Designing a nanobody against a HesB/IscA family protein

The target is a HesB/IscA family protein from the Rhizobium/Agrobacterium group.

Target sequence: MTSILNITAAAAERIRELAVANDGKPLRLSVVKSGCSGNKYDMKFVDQADPADEKVSDNGTDILVDPHSLLMVFGMTIDWKEDRFGRQFTFDNPLEAGRCGCGESFHV

Starting nanobody, numbered sequentially along the chain: QVQLQESGGGLVQAGGSLRLSCAASGGTLSKYLMAWFRQAPGKAREFAAGISRSGSSTDYEDSVKGRFTISRDNAKNTMYLQMNSLKPEDTAVYYCAADRSILNVIPDSEGDIDYWGKGTQVTVSS

Co-folded model of the target and the binder:
Amino acid sequence: MTSILNITAAAAERIRELAVANDGKPLRLSVVKSGCSGNKYDMKFVDQADPADEKVSDNGTDILVDPHSLLMVFGMTIDWKEDRFGRQFTFDNPLEAGRCGCGESFHV
Amino acid sequence: QVQLQESGGGLVQAGGSLRLSCAASGGTLSKYLMAWFRQAPGKAREFAAGISRSGSSTDYEDSVKGRFTISRDNAKNTMYLQMNSLKPEDTAVYYCAADRSILNVIPDSEGDIDYWGKGTQVTVSS
């Protein structure tokens, strides 16, 4: 089956590192409404998988995706970037039309 | 799972100050993005202030900007809200809130929050 979204090797490695620190709990991706009148990504380790969640596998790691968010993240790539100012996950989403001035939310 | 307990609430005259504290047990606060939410009588619980895991970034609801200061002391496993120039409209139950997201985005929505404190009453009299 074609993957809903992509996870780079760097992001997958980072997710596996974080999973060890979080007792092997599953990582869940969702898109939530932002106070900037848009959407923002959320990723958190959850105590147990919801049977309704979609499982995405790439580069040796699995994540869960909130089914209500699937259409908003289809075709997205999750990457991990490191520079001298920080280390962070990035989201390259072909459906984004723009981000708000704060940089924390997006619209489609 | 972390458990959150607020303290420092009470009755204060308009123009006065209070400092709220949120202590954590059963977990380490440095893992969480943190926020204060408040619920005025008859209203929904709303974001007031938020802070990143390290304390380097903060955000505030517009009506409290310049009057409230959120801070955290990760070594003491505690978060604070310094409230100055208090107004009667600040009267609310104030809740300590924790978000376990691995992203670095301040939790400004109720849906972002994984753990809630029990709340502490702040009453500002005229």
């Amino acid at each position: 089956m074609t993957s809903i979204l992509n996870i780079t090797a760097a992001a997958a490695e980072r997710i596996r590192e974080l999973a060890v620190a979080n007792d092997g709990k599953p990582l869940r991706l969702s898109v939530v409404k932002s106070g900037c009148s848009g959407n923002k990504y959320d990723m958190k380790f959850v105590d147990q998988a919801d049977p309704a969640d979609e499982k995405v596998s790439d580069n040796g790691t699995d994540i869960l995706v909130d089914p209500h968010s699937l259409l908003m993240v289809f075709g997205m790539t999750i990457d991990w970037k490191e520079d001298r100012f920080g280390r962070q996950f990035t989201f390259d989403n072909p459906l984004e039309a723009g981000r708000c001035g704060c940089g924390e939310s997006f619209h489609v | 799972q972390v458990q959150l307990q607020e303290s420092g609430g009470g009755l204060v005259q308009a123009g006065g100050s209070l400092r709220l504290s949120c202590a954590a047990s059963g977990g380490t606060l440095s893992k969480y993005l943190m926020a204060w939410f408040r619920q005025a009588p008859g209203k929904a619980r709303e974001f007031a202030a938020g802070i990143s895991r390290s304390g380097s970034s903060t955000d505030y609801e517009d009506s409290v900007k310049g009057r409230f200061t959120i801070s955290r002391d990760n070594a003491k496993n505690t978060m604070y809200l310094q409230m100055n120039s208090l107004k009667p409209e600040d009267t609310a139950v104030y809740y300590c809130a924790a978000d376990r997201s691995i992203l670095n985005v301040i939790p400004d929505s109720e849906g972002d929050i994984d753990y809630w404190g029990k709340g502490t009453q702040v009453t500002v009299s005229s």

Nothing here has been measured; every structure and outcome is a computed prediction.

Do the binder mutations Gly111Glu and Asp112Glu favour binding or disfavour it? Prediction: they favour it strongly, and this variant becomes the running best. Both sit in CDR3. Gly111 has no steady contact, whereas Glu111 rests against the target's Val32. Glu112 keeps the aspartate's salt bridge to the target's Lys40 and backbone hydrogen bond to Lys44, adds packing on Val32 and Lys40, and no longer crowds the target's Asp42. A longer acid may reach the lysine with less repulsion, though either mutation could drive the gain.

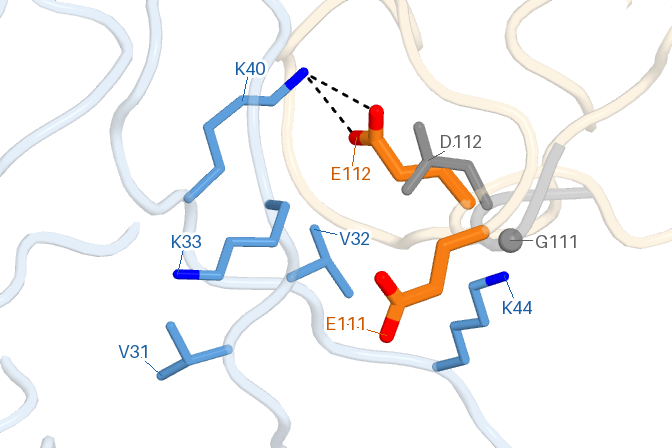
Gly111Glu and Asp112Glu near target Val32, Lys40 and Lys44, with old side chains gray, new ones orange and target residues blue. Throughout, dashed lines are the polar contacts of just the one model drawn; only those that persist from model to model count as bonds in the text.

Is the variant with Leu103Ile and Glu112Arg a better binder than the running best? Prediction: no, it is far poorer, with no reliable docked structure. In the running best, CDR3's Leu103 nestles against the target's Tyr41, Asp42, Met43, Phe89 and Phe91. Isoleucine reshapes that contact, while arginine puts a positive charge where Glu112 pairs with the target's Lys40. Either could be costly.

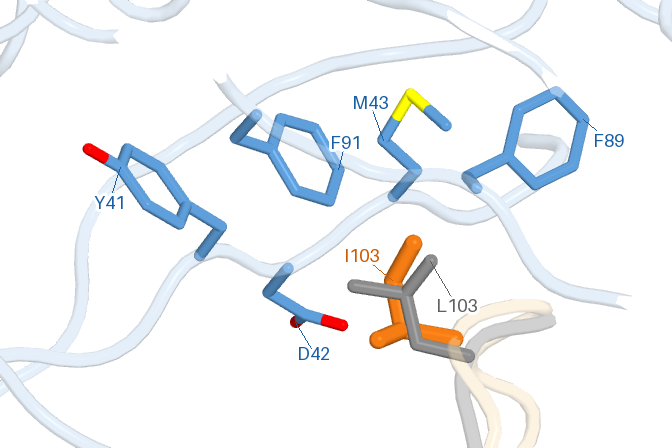
Leu103Ile beside target Tyr41, Met43, Phe89 and Phe91.

Statement: Leu103Val with Asn104Arg would impair recognition of the target. True? Prediction: true, recognition would be badly impaired, and the binder's placement becomes uncertain. Valine may be too short for leucine's hydrophobic patch. Asn104 only grazes the target's Arg87, but an arginine there could repel it.

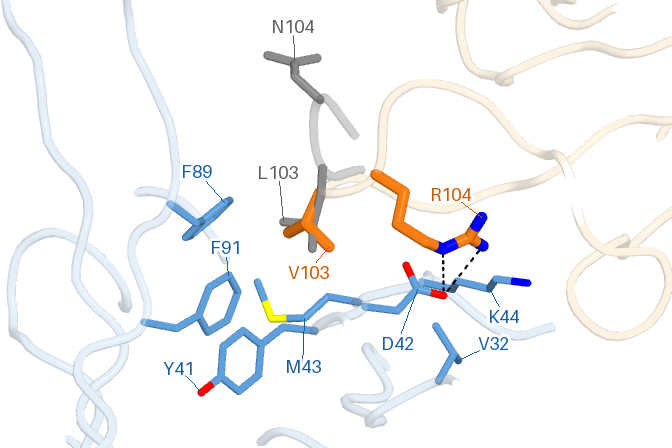
Leu103Val and Asn104Arg with target Tyr41, Met43 and Phe89.

Does the variant with Leu103Tyr and Ser109Glu bind more tightly than the running best? Prediction: no, far less tightly, and no binding mode can be trusted. Tyrosine brings a bulky, polar-tipped ring to leucine's place, and glutamate replaces a CDR3 serine that hydrogen-bonds to the backbone of the target's Lys33.

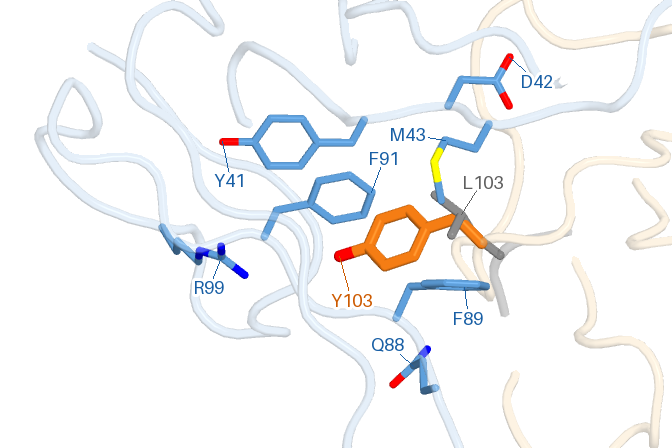
Leu103Tyr among target Tyr41, Phe89 and Phe91.

True or false: Ile102Trp with Leu103Met makes the binder weaker. Prediction: true, it becomes much weaker and has no dependable pose. Ile102 packs against the target's Leu27, Met43, Phe45 and Phe89, and pairs backbone to backbone with Met43. Both replacements are hydrophobic, so greasiness alone seems insufficient; shape probably matters too.

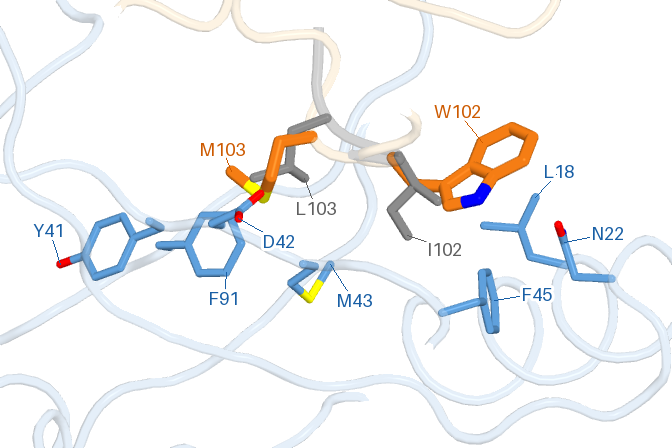
Ile102Trp and Leu103Met near target Met43, Phe45 and Phe91.

Do Asp99Tyr and Val105Asn leave affinity intact? Prediction: no, affinity drops. In CDR3, Asp99 forms a salt bridge with the target's Lys44 but lies close to the like-charged Asp42. Tyr99 packs on both and hydrogen-bonds to Asp42, yet the salt bridge goes, as does the bond from the binder's Ser101 to Asp42. Asn105 keeps valine's contact with the target's Glu104 but loses Lys40. The new contacts apparently fail to repay the losses.

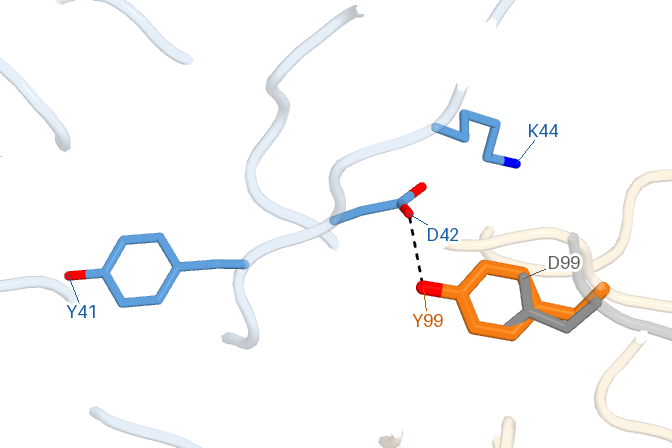
Asp99Tyr beside target Asp42 and Lys44.

Do Ser101Leu and Asp114Trp favour binding or disfavour it? Prediction: they disfavour it heavily, leaving the complex ill-defined. Ser101 hydrogen-bonds to the target's Asp42 and the Met43 backbone, while Asp114, late in CDR3, forms a salt bridge with Lys44. Large hydrophobic side chains seem poor substitutes along this charged strand.

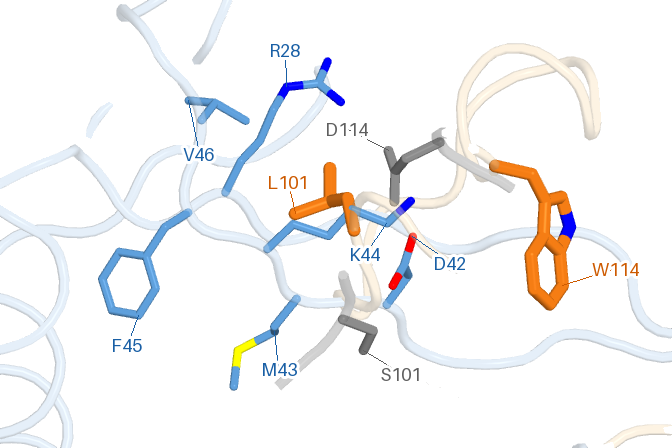
Ser101Leu and Asp114Trp, overlaid on the earlier pose, near target Asp42, Met43 and Lys44.

Would Asp99Leu with Asp108Ser give a better binder than the running best? Prediction: no, a much poorer one, without a credible docking. The pair removes two CDR3 salt bridges, from Asp99 to the target's Lys44 and from Asp108 to its Lys40. Losing both may be too much.

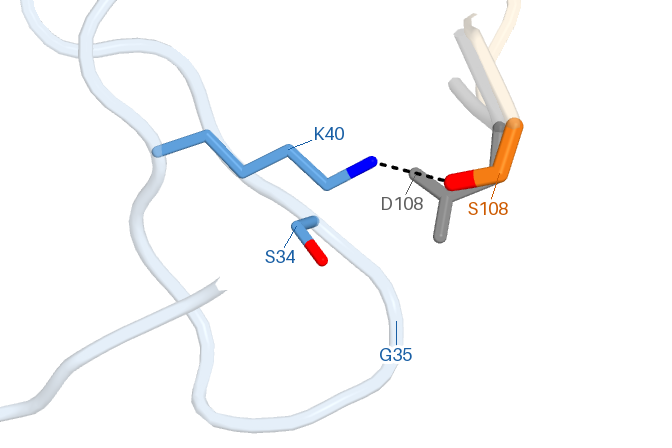
Asp108Ser near target Ser34 and Lys40.

Statement: Ile102Tyr with Leu103Tyr would impair recognition. True? Prediction: true, and severely, with the binder's position unresolved. The old side chains share a patch around the target's Met43 and Phe89, where two rigid rings may not fit, aromatic though their surroundings are.

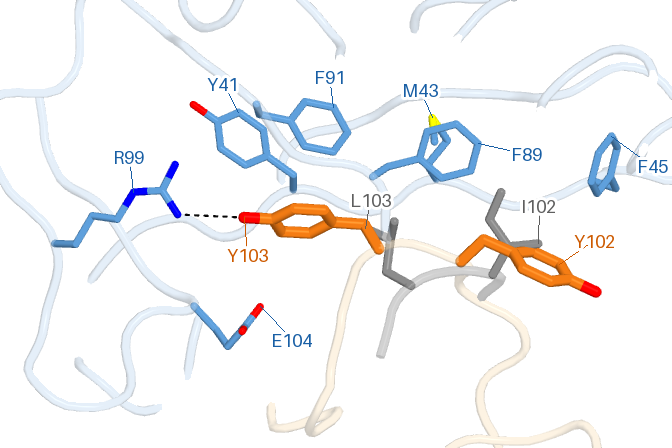
Ile102Tyr and Leu103Tyr near target Met43, Phe45 and Phe89.

Does the variant with Ser52Asn and Val105Gly bind more tightly than the running best? Prediction: yes, more tightly, and both mutations carry forward. Position 52, in CDR2, has no steady target contact before or after. Gly105 gives up valine's packing on the target's Lys40 and only brushes Glu104. Meanwhile the binder's Glu111 gains contact with the target's Lys33, and Glu112 leaves Val32. Glycine may let the loop settle differently, but the contacts do not clearly explain the gain.

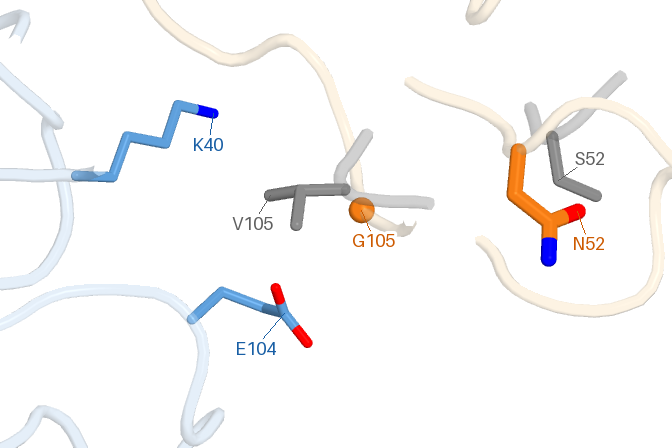
Val105Gly and Ser52Asn, with target Lys40 and Glu104.

True or false: Leu33Gly with Glu111Asn weakens the binder. Prediction: true, it becomes weaker. Glu111 packs on the target's Val32 and Lys33 and hydrogen-bonds to the Lys33 backbone; the shorter Asn111 holds none of these. That is a plausible cause, although the binder's position 33 in CDR1, without steady target contact in either form, could matter indirectly.

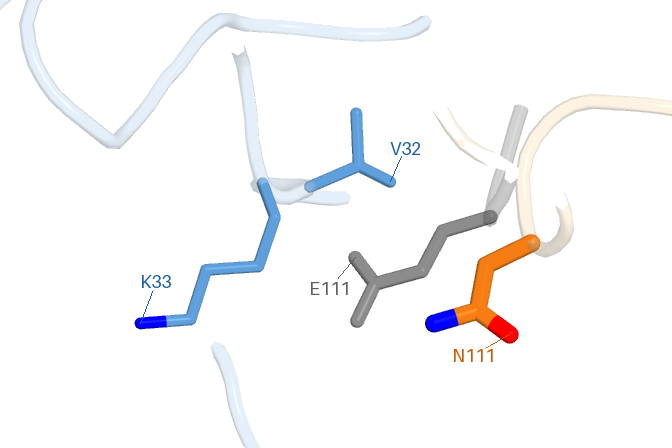
Glu111Asn near target Val32 and Lys33.

Do Pro107Arg and Asp108Ser leave affinity intact? Prediction: no, it drops sharply, and the docking becomes unreliable. Asp108 here has a hydrogen bond to the target's Ser34 as well as its salt bridge to Lys40, a residue that Pro107 skims. Removing an acid and adding a base beside this lysine probably works against the pairing, and losing proline may loosen the loop.

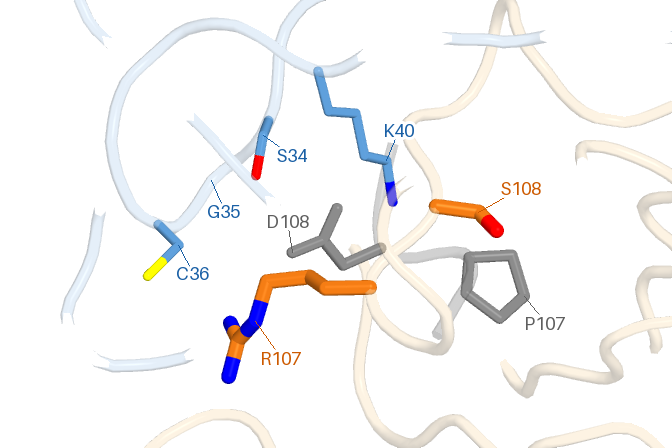
Asp108Ser and Pro107Arg, overlaid on the earlier pose, near target Ser34 and Lys40.

Do Leu103Ile and Ile106Leu favour binding or disfavour it? Prediction: they disfavour it markedly. Ile103 keeps most of leucine's partners but loses the target's Phe89, while Leu106 preserves the backbone hydrogen bond to Lys40. The binder's Glu111 also stops packing on the target's Lys33, and Arg100 nears the like-charged Lys25. Even moving a side chain's branch point can apparently unsettle this loop.

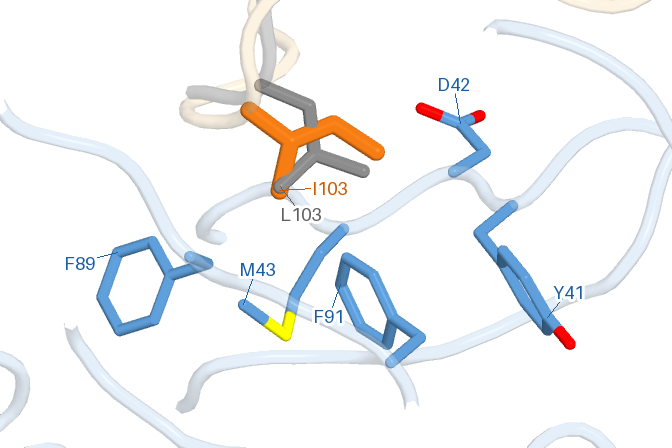
Leu103Ile with target Tyr41, Phe89 and Phe91.

Is the variant with Asp99Ser and Ser109Ala a better binder than the running best? Prediction: yes, it is the better binder and takes over as the running best. Ser99 gives up the salt bridge to the target's Lys44 but removes the charge beside Asp42. Ala109 trades the hydrogen bond to the target's Lys33 backbone for light contact nearby, and the binder's Glu112 gains packing on Lys40. Hydrogen bonds from Ser101 and Asp108 to the target's Asp42 and Ser34 also go, so the contacts explain the gain poorly. Tyrosine and leucine removed the same charge in variants that fared worse, so small size may matter at 99, or the accompanying mutations may decide.

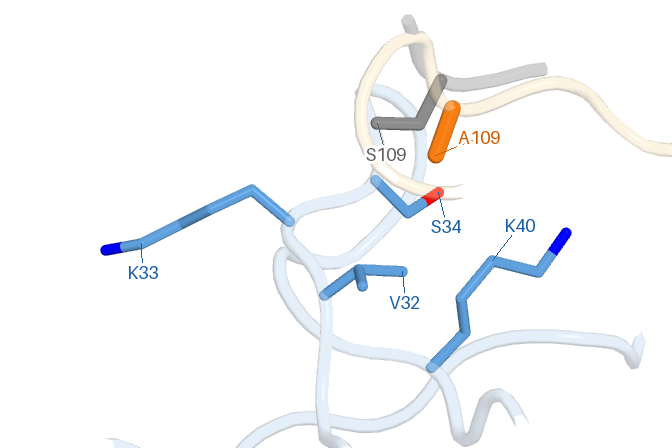
Ser109Ala near target Val32, Lys33, Ser34 and Lys40.

Statement: Leu103Ile with Asp108Asn would impair recognition. True? Prediction: true, recognition would be impaired. Ile103 again misses the target's Phe89, and the neutral Asn108 offers Lys40 a hydrogen bond in place of a salt bridge. The binder's Ser101 regains its bond to the target's Asp42, seemingly too little compensation.

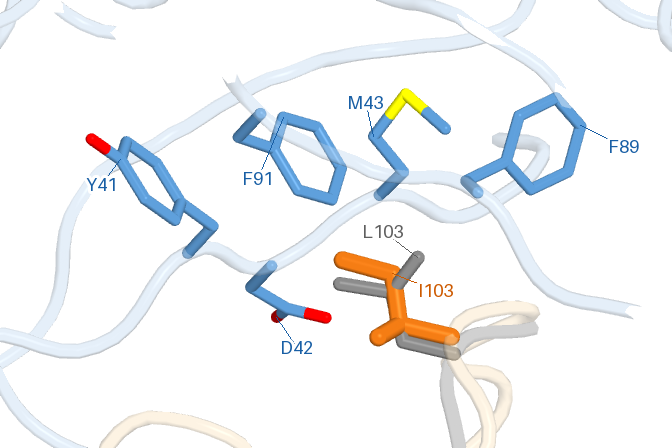
Leu103Ile beside target Met43, Phe89 and Phe91.

Does the variant with Arg100Asp and Ser101Arg bind more tightly than the running best? Prediction: no, much less tightly. Arg100 forms a salt bridge with the target's Asp47 and a hydrogen bond to the Phe45 backbone; Asp100 loses both. Arg101 exchanges serine's bond to the target's Met43 backbone for one to the Tyr41 backbone and adds packing, but brings its charge close to Lys40. Both charges look misplaced.

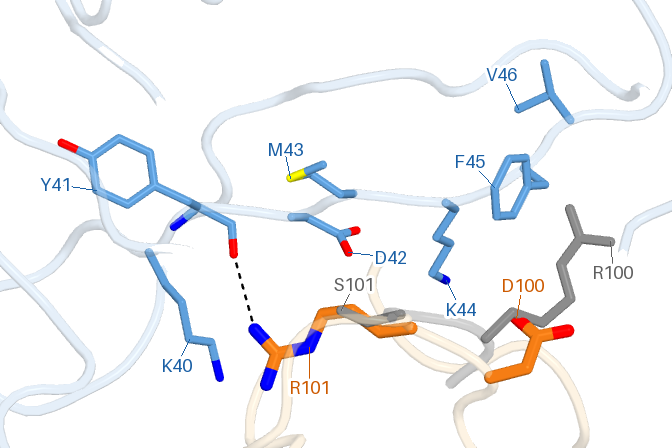
Ser101Arg and Arg100Asp along target Lys40, Asp42, Lys44 and Phe45.

True or false: Ser101Asp with Ile102Val weakens the binder. Prediction: true, it becomes far weaker. Asp101 still bonds to the target's Met43 backbone but presses a negative charge against Asp42. Val102 keeps the backbone pairing and the packing on Met43 and Phe45, yet falls short of Leu27 and Phe89. Repulsion and an underfilled patch may both contribute.

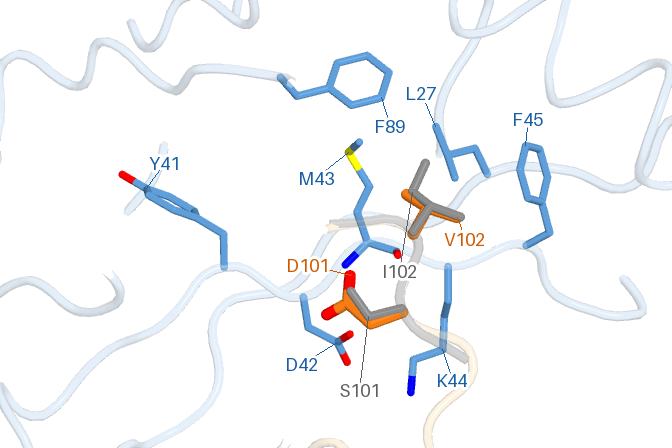
Ile102Val and Ser101Asp near target Leu27, Asp42, Met43 and Phe89.

Do Arg100Tyr and Asp108Ser leave affinity intact? Prediction: no, it falls steeply. Tyr100 makes only glancing contact with the target's Lys44 and Phe45, losing arginine's bonds to Asp47 and the Phe45 backbone. Ser108 scarcely reaches the target's Lys40. The loop thus loses a salt bridge at each end of this target strand, the likely cause.

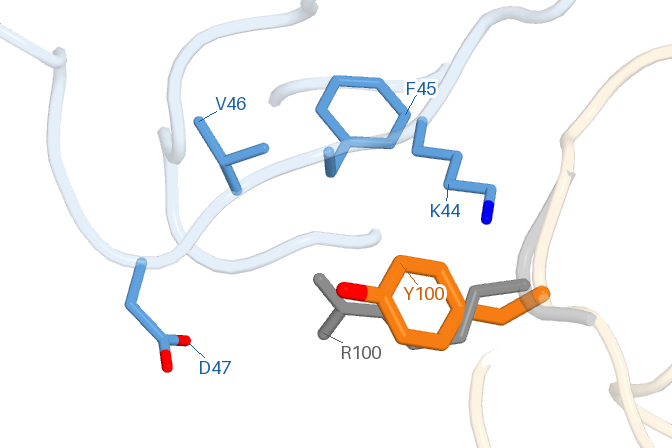
Arg100Tyr near target Lys44, Phe45 and Asp47.

Do Asn104Tyr and Glu111Val favour binding or disfavour it? Prediction: they disfavour it strongly, and no trustworthy complex emerges. Asn104 lies lightly against the target's Arg87 and Gln88, where tyrosine adds bulk. Valine, like asparagine earlier, may be too short to reproduce Glu111's contacts with the target's Val32 and Lys33.

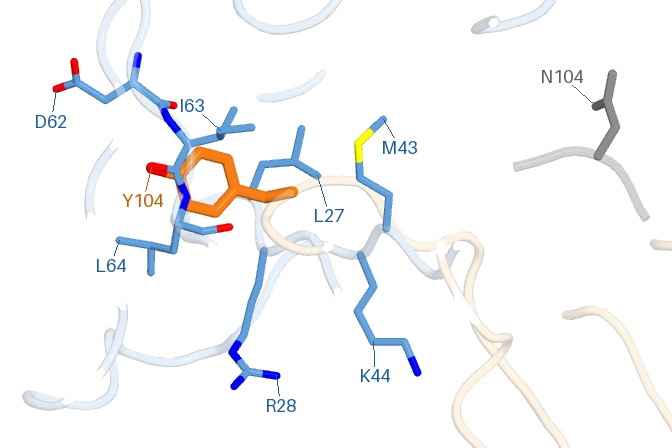
Asn104Tyr, overlaid on the earlier pose, with target Leu27, Met43 and Lys44.

The best design overall carries Ser52Asn, Asp99Ser, Val105Gly, Ser109Ala, Gly111Glu and Asp112Glu. It is predicted to bind far better than the start, through a confidently modelled interface.

Final sequence: QVQLQESGGGLVQAGGSLRLSCAASGGTLSKYLMAWFRQAPGKAREFAAGINRSGSSTDYEDSVKGRFTISRDNAKNTMYLQMNSLKPEDTAVYYCAASRSILNGIPDAEEEIDYWGKGTQVTVSS

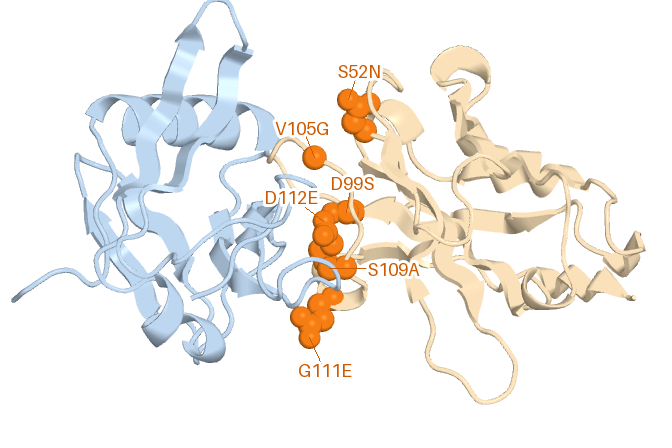
The final complex, with the target pale blue, the binder pale orange and side chains that differ from the start as orange spheres.

The predictions favour a CDR3 laid along the target's strand from Lys40 to Phe45, with backbone hydrogen bonds from the binder's Ile102, Ile106 and Glu112. At its centre, isoleucine at 102 and leucine at 103 cover the target's Leu27, Tyr41, Met43, Phe45, Phe89 and Phe91. Every variant making either one shorter, bulkier or differently branched fares worse, though every step changes two residues, so no single mutation is isolated.

Around that core, the predictions favour complementary charges on the binder: Arg100 for the target's Asp47, Asp108 and Glu112 for Lys40, and Asp114 for Lys44. Glutamate at 111 reaches the target's Val32 and Lys33, and a small, neutral serine at 101 bonds to the Met43 backbone. Small residues also appear to suit 99, 105 and 109. The things to avoid are positive charge near the target's Lys40, acids crowding Asp42, bulk at binder positions 99 and 101, and any reshaping of the hydrophobic pair that gives up Phe89.